Side chains at a nanobody interface with a DhaL domain

The surface this nanobody covers is a patch of helices and adjoining loops on a DhaL domain-containing protein from Verrucomicrobiota, where aromatic and aliphatic side chains lie among polar and charged ones. All structures and binding effects here are computed, and none is measured.

Target sequence: MNLNLENLKKMFSAATAEISARENELSALDAVCGDGDHGSAVKGAMRAANDAVSKASNLKDAFFDAGFAAMSHSNGSTSTLFGSFFMGISDGIKAGAQELGGEELETAFESGLSSLRSNTKADVGDKTLMDALVPAVAAMRGSKSVESAFSAAAEAAEKGAKSTECLAAKFGRAKNLGEKSVGSLDAGAVSISIIFREFEKALKE

Starting nanobody sequence: QLQLVESGGGLVQAGGSMRLSCAASRNIGPMLMGWHRQAPGKQRELVAKIWQGRAYYADSVKGRFTISRDNTKNTVYLQMNSLKVEDTAVYYCAADDFEWMELYWGQGTQVTVSS

Backbone model:
Amino acid sequence: MNLNLENLKKMFSAATAEISARENELSALDAVCGDGDHGSAVKGAMRAANDAVSKASNLKDAFFDAGFAAMSHSNGSTSTLFGSFFMGISDGIKAGAQELGGEELETAFESGLSSLRSNTKADVGDKTLMDALVPAVAAMRGSKSVESAFSAAAEAAEKGAKSTECLAAKFGRAKNLGEKSVGSLDAGAVSISIIFREFEKALKE
Amino acid sequence: QLQLVESGGGLVQAGGSMRLSCAASRNIGPMLMGWHRQAPGKQRELVAKIWQGRAYYADSVKGRFTISRDNTKNTVYLQMNSLKVEDTAVYYCAADDFEWMELYWGQGTQVTVSS
Repeated sequence: MNLNLENLKKMFSAATAEISARENELSALDAVCGDGDHGSAVKGAMRAANDAVSKASNLKDAFFDAGFAAMSHSNGSTSTLFGSFFMGISDGIKAGAQELGGEELETAFESGLSSLRSNTKADVGDKTLMDALVPAVAAMRGSKSVESAFSAAAEAAEKGAKSTECLAAKFGRAKNLGEKSVGSLDAGAVSISIIFREFEKALKE
Repeated sequence: QLQLVESGGGLVQAGGSMRLSCAASRNIGPMLMGWHRQAPGKQRELVAKIWQGRAYYADSVKGRFTISRDNTKNTVYLQMNSLKVEDTAVYYCAADDFEWMELYWGQGTQVTVSS
């Protein structure tokens, strides 16, 4: 199958529902090294993004409006950066496109990652959302279908999120803990892994 | 570190106008800048945000408030028109520094709208 507006709406609805259900878990992860509000921040961002997608009339605008809505309603840097990722995906979608195949999907998600990289110095190894997002987008490369791209991305995002347990934080307020930040999962990376897994699950239905 | 200092608050009659300024201690060009407010007994709420020339406004202030920035002066503004008693709050400037993934707050400036 190709990615179209109908299944994109299902993807955002599913991801928003799961992020909302796991709000307290995500905030508990954030509380170890941060302010304890990541679950609330990402829930707000995803609800705003989902509302924008539900009202959109095409793929390009759906991603742009989702990203802008997320940035506008979130007070957390991780959630705001993820919003800029969606806006960057829109930049990689041809105007008027009604669906994306595997090659167009890869191009769009690489455009999203490129946009995010231009806004932050964080990269793989720094204990941030990037530890899940970078491998997820990279795993989409060369996929023969939309379904296989999201399946590979979800698996890579989950592995990336798990890898943050052994990392010392290099960004945000957690960086002041240095080696004391080792031993916990990065809440931003976990939320990315949830979103990609729910995107993949929604496509199977 | 980034320091944010709000100014321009005070007492104003309903229907009046006021302009808030937020001076930043360094370059804010790439940052997501915003204004929030906290009325007595309420939670802090978003008022407006600006990023790369795009502005977002809370429904309660749309058409009355305008956020703007002057990157050459490292300053963000909030122009508040047609003020209502309900706009009475401490107004906070916020900067989301994506480069380092840090969120900064000013200490706030009081706006009091009298009937």

Numbering runs sequentially along each chain, with no antibody scheme. Every substitution is in the binder, and each candidate is made from and compared with the template, the best design so far.

Q: What does W100L in CDR3 do?

A: Predicted affinity falls sharply. The tryptophan rests against target K121 and F171 and shares a backbone hydrogen bond with target G172. The candidate cannot be placed reliably, perhaps because leucine lacks that broad ring.

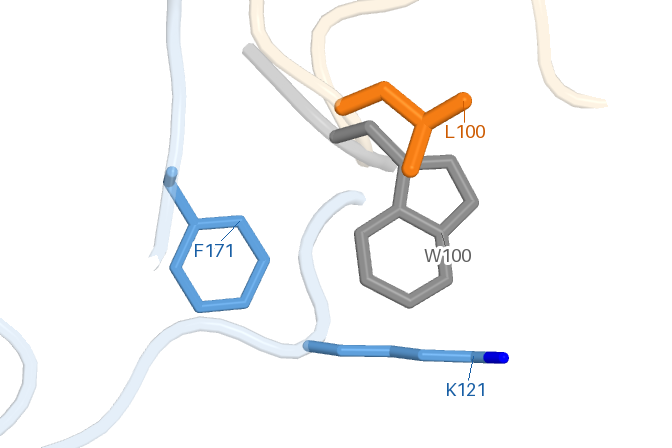
W100L beside target K121 and F171, with the old side chain gray, the new one orange and target residues blue. The close-ups each come from a single predicted structure, whose polar contacts are dashed; the text follows the consensus of the predictions, so the two can differ.

Q: How does W100F fare?

A: It is predicted to diminish binding. Phenylalanine only grazes target F171 and G172, and nearby CDR3 contacts disappear, suggesting that a single ring covers too little surface.

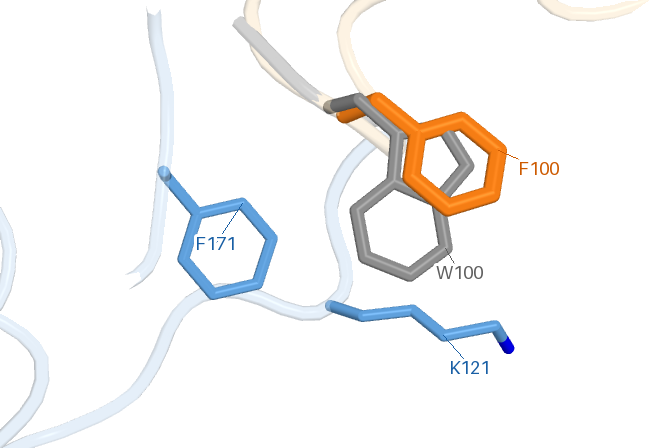
W100F with target K121 and F171.

Q: What follows from A55L in CDR2 with F98K in CDR3?

A: Predicted affinity decreases. Either residue at 55 merely brushes target F68. Lysine at 98 gains a hydrogen bond to target N119 but gives up phenylalanine's contacts with target M71 and L81. Lost hydrophobic packing is a plausible cause, though neither substitution is tested alone.

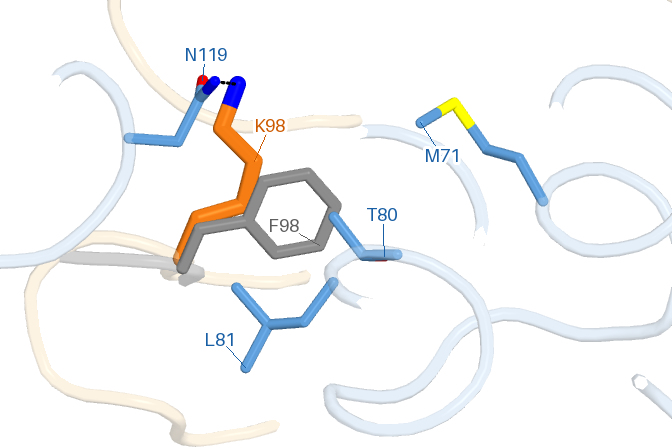
F98K with target M71, T80, L81 and N119.

Q: What is the effect of E99R in CDR3?

A: Predicted affinity falls. Arginine keeps the backbone pairing with target N119 and K121 but loses glutamate's salt bridge to that lysine and its bond to target T120. A positive charge probably suits this spot poorly.

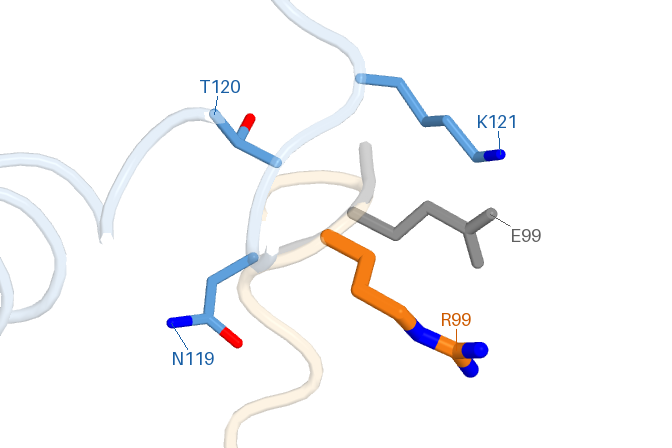
E99R with target N119, T120 and K121.

Q: What happens when D96L and E99T come together in CDR3?

A: The pair is predicted to diminish binding greatly, and no dependable complex emerges. Leucine cannot supply aspartate's hydrogen bonds to target S77 and T80, nor threonine the salt bridge to target K121. Either could be responsible.

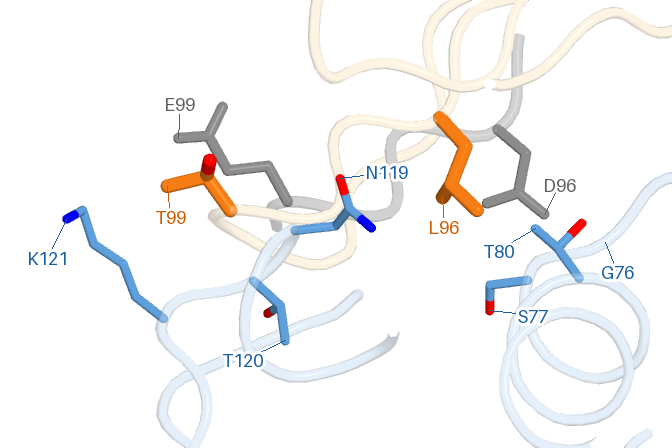
D96L and E99T with target S77, T80, N119 and K121.

Q: How does E99F compare with the template?

A: Predicted affinity decreases steeply. The binder's placement becomes uncertain, plausibly because a bulky, neutral ring cannot pair with the charge of target K121 as glutamate does.

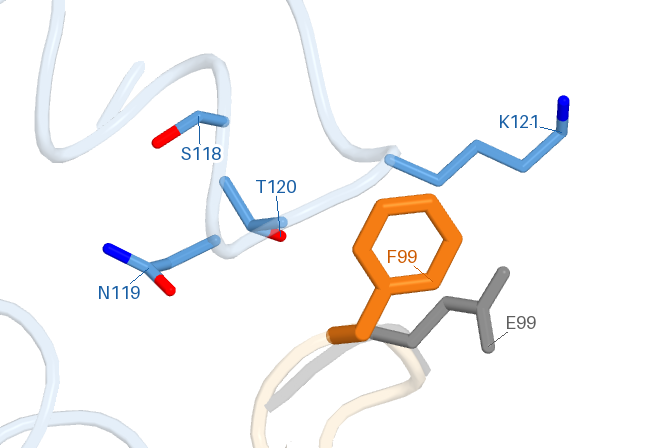
E99F with target S118, N119, T120 and K121.

Q: What do R54I in CDR2 and E102N in CDR3 do together?

A: Predicted affinity falls a long way, with no trustworthy model of the complex. In the template, the arginine lies against target F64 and F68, and the glutamate forms a salt bridge with target K175. Neutral asparagine cannot keep that bridge, but either substitution may contribute.

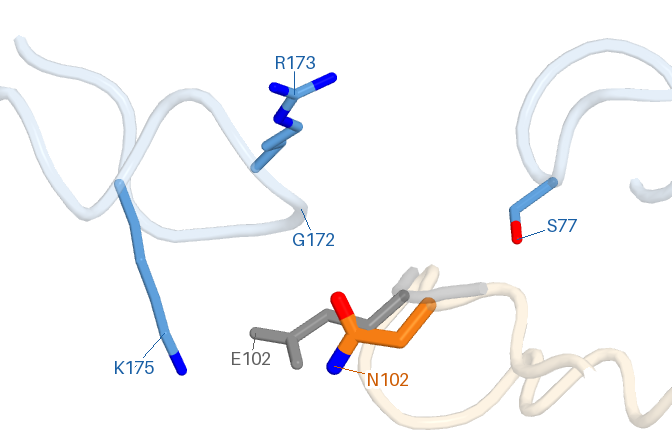
E102N with target S77, G172, R173 and K175.

Q: How does a candidate with K49S in CDR2 and W100R in CDR3 fare?

A: Its predicted affinity decreases. Serine bonds to target S72 in place of lysine's hydrogen bonds to the backbone of target M71 and S74. Arginine only skims target F171 and G172. The result fits a preference for tryptophan at 100 without isolating it.

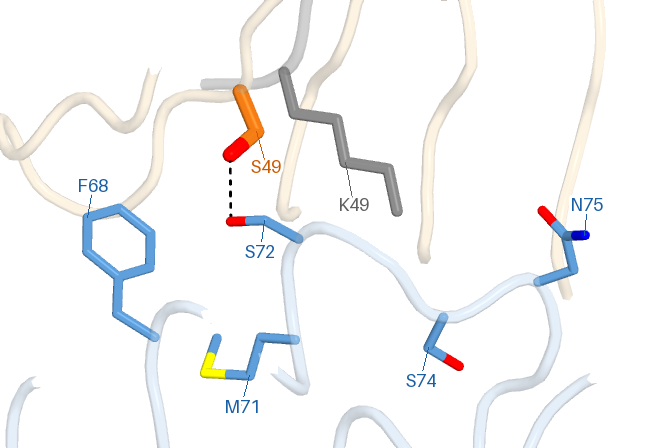
K49S with target M71, S72 and S74.

Q: What does G53T in CDR2 do?

A: Predicted affinity stays about level, and the template is kept. Neither residue makes lasting contact with the target, which probably explains the tolerance.

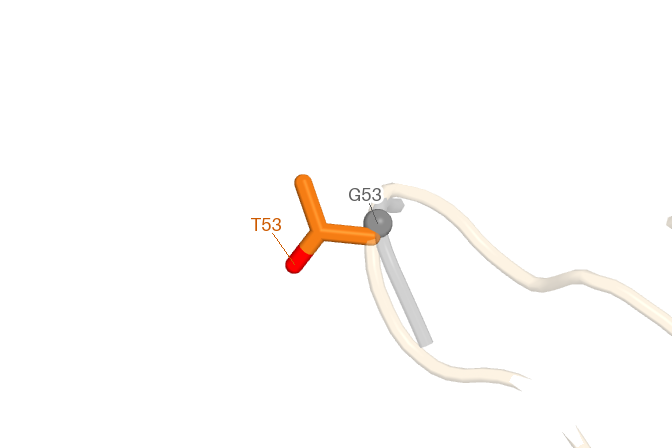
G53T, with no target residue near enough to draw.

Q: What comes of F98M with L103E, both in CDR3?

A: Predicted affinity rises, and both enter the template. Flexible, hydrophobic methionine retains contact with target T80, L81 and N119, while binder L32 takes over the contact with target M71. Position 103 trades a hydrogen bond to target R173 for one to the backbone of target G76. The gain cannot be assigned to either substitution alone.

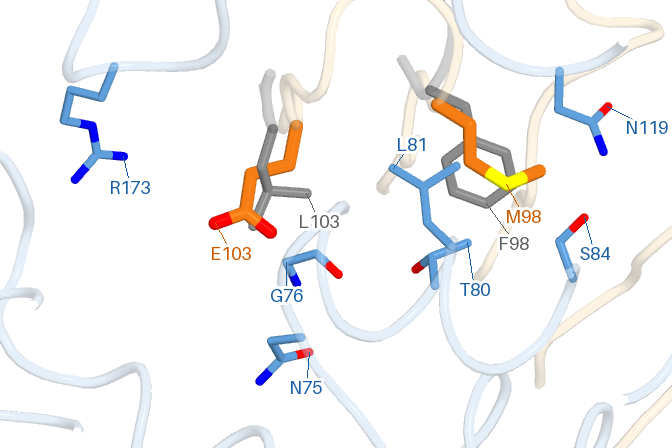
F98M and L103E with target G76, T80, L81, N119 and R173.

Q: What is the effect of M98Y?

A: It is predicted to diminish binding severely, leaving the binding mode unresolved. Methionine and phenylalanine both fit against target T80 and L81, so tyrosine's hydroxyl may add unwelcome length or polarity.

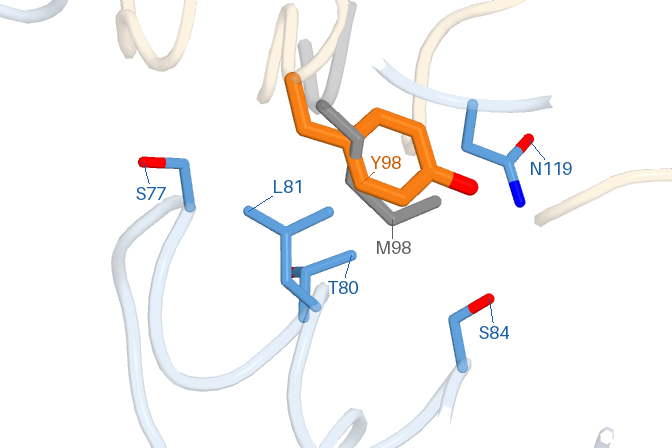
M98Y with target T80, L81, S84 and N119.

Q: How does E99D fare?

A: Predicted affinity falls sharply. Of glutamate's contacts, aspartate keeps only the backbone pairing with target N119. The charge is unchanged, so the salt bridge to target K121 apparently needs glutamate's extra reach.

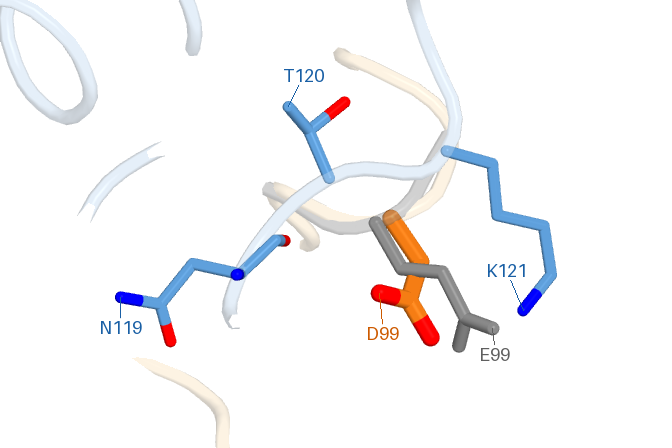
E99D with target N119, T120 and K121.

Q: What does R54H in CDR2 do?

A: It is predicted to boost binding and joins the template. Histidine meets target F64 and F68 as arginine does, and its ring may suit these aromatic neighbours better. Elsewhere, binder D96 gains a hydrogen bond to target S77, while binder W100 loses its backbone bond to target G172.

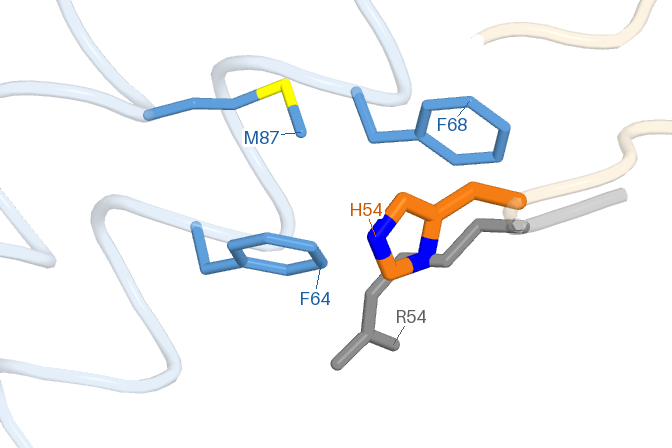
R54H with target F64, F68 and M87.

Q: What follows from D96G with E99P?

A: Predicted affinity decreases greatly, and the complex cannot be modelled with confidence. Glycine has no side chain to bond with target S77 and T80, while proline lacks both glutamate's charge and its backbone NH. Either might also distort CDR3.

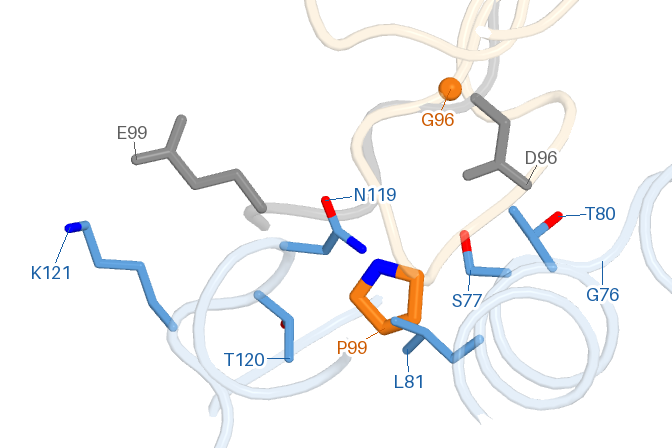
D96G and E99P laid onto the earlier design's pose, with target S77, T80, N119 and K121.

Q: How do L32V in CDR1 and K49Y in CDR2 fare together?

A: Predicted affinity is essentially unchanged, and neither is carried forward. Valine touches target M71 and T80 as leucine does. Tyrosine exchanges lysine's hydrogen bonds for one to the backbone of target F68 and adds packing against target F68 and M71, possibly an even trade.

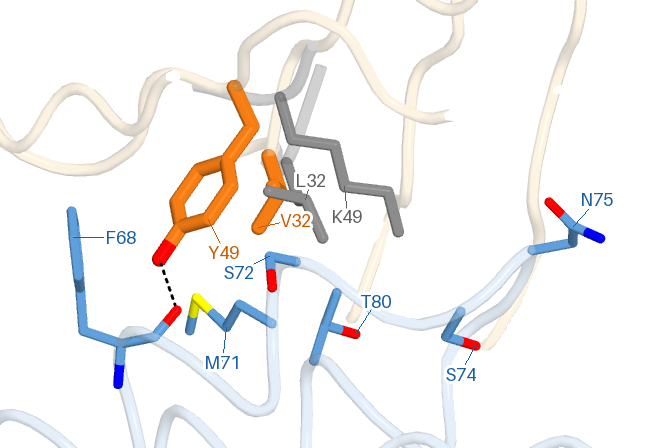
L32V and K49Y with target F68, M71, S72 and T80.

Q: What is the effect of W51Y in CDR2?

A: Predicted affinity increases, and this candidate becomes the template. Both rings lie against target M71 and M87, so the contacts do not explain the gain.

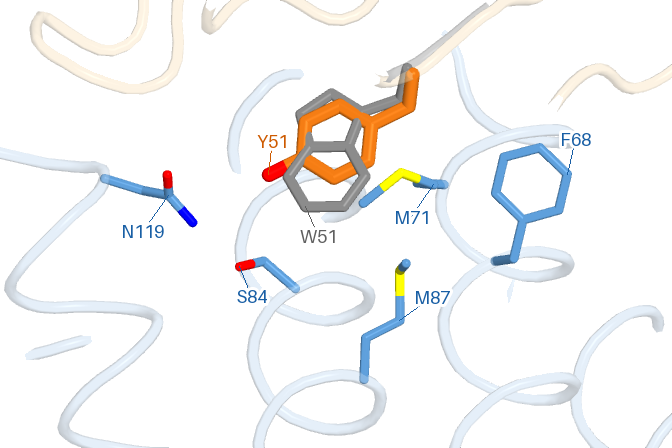
W51Y with target F68, M71, S84 and M87.

Q: What does Y56G in CDR2 do?

A: Predicted affinity falls. Tyrosine covers target F68, S72 and H73 and hydrogen-bonds to the last, whereas glycine scarcely reaches target F68. Binder K49 and D96 also lose hydrogen bonds, so the ring may steady the wider interface.

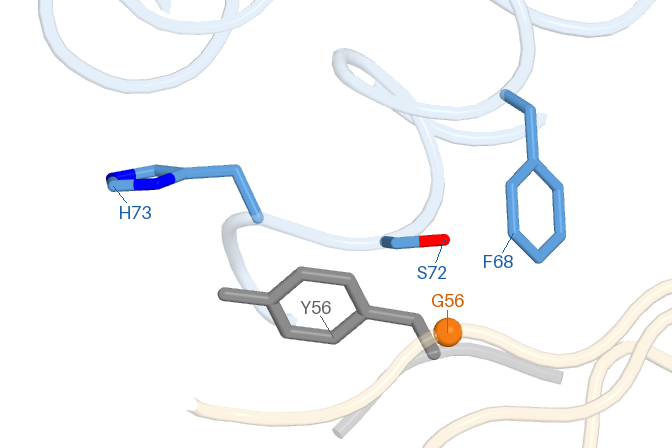
Y56G with target F68, S72 and H73.

Q: How does Y56F compare with the template?

A: Predicted affinity holds about steady, and tyrosine stays. Phenylalanine keeps the packing without the hydrogen bond to target H73, suggesting that the ring matters more than the hydroxyl.

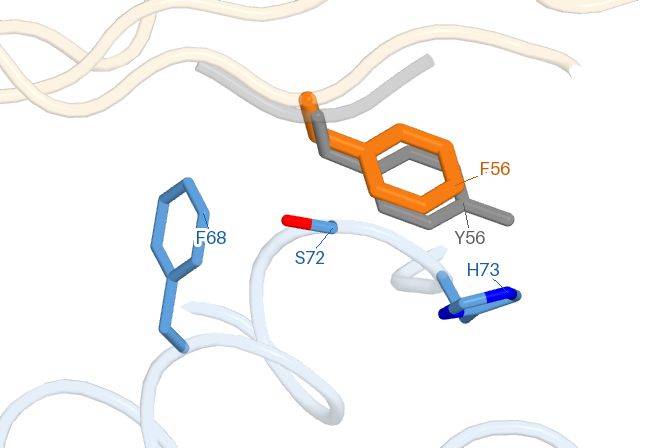
Y56F with target F68, S72 and H73.

The best design overall carries W51Y, R54H, F98M and L103E, and its predicted affinity is far above that of the starting nanobody.

Final sequence: QLQLVESGGGLVQAGGSMRLSCAASRNIGPMLMGWHRQAPGKQRELVAKIYQGHAYYADSVKGRFTISRDNTKNTVYLQMNSLKVEDTAVYYCAADDMEWMEEYWGQGTQVTVSS

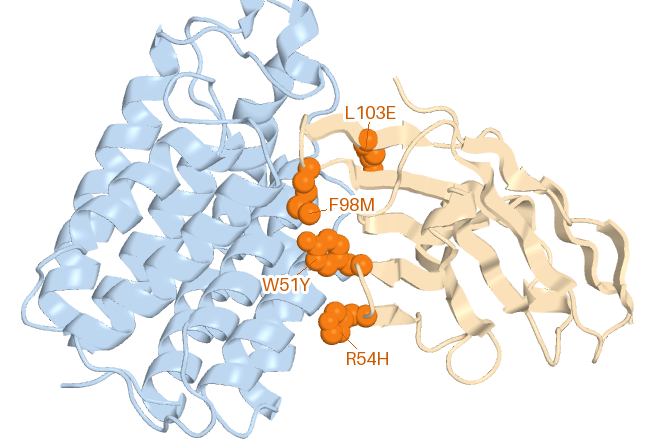
The final complex, with the target pale blue, the binder pale orange and side chains that differ from the start as orange spheres.

Against this target, the predictions favor a CDR3 that combines well-placed acids with hydrophobic packing. Binder D96 hydrogen-bonds to target S77 and T80, and binder E99 and E102 form salt bridges with target K121 and K175, respectively. The evidence is firmest for glutamate at 99, since the other two are changed only in pairs. Binder W100 offers a broad ring to target K121 and F171, and binder M98 fits against target T80 and L81, though its benefit is seen only alongside L103E. Binder M101, never varied, adds packing on target L81, T128 and F171.

In CDR2, the predictions favor rings against the target's helical surface: tyrosine at 51, histidine at 54, and tyrosine or phenylalanine at 56. Binder K49 bonds to the target backbone, although tyrosine serves about as well when paired with L32V. The models argue against shortening, neutralizing or reversing the acid at binder position 99, replacing tryptophan at 100, putting tyrosine or possibly lysine at 98, and removing the ring at 56.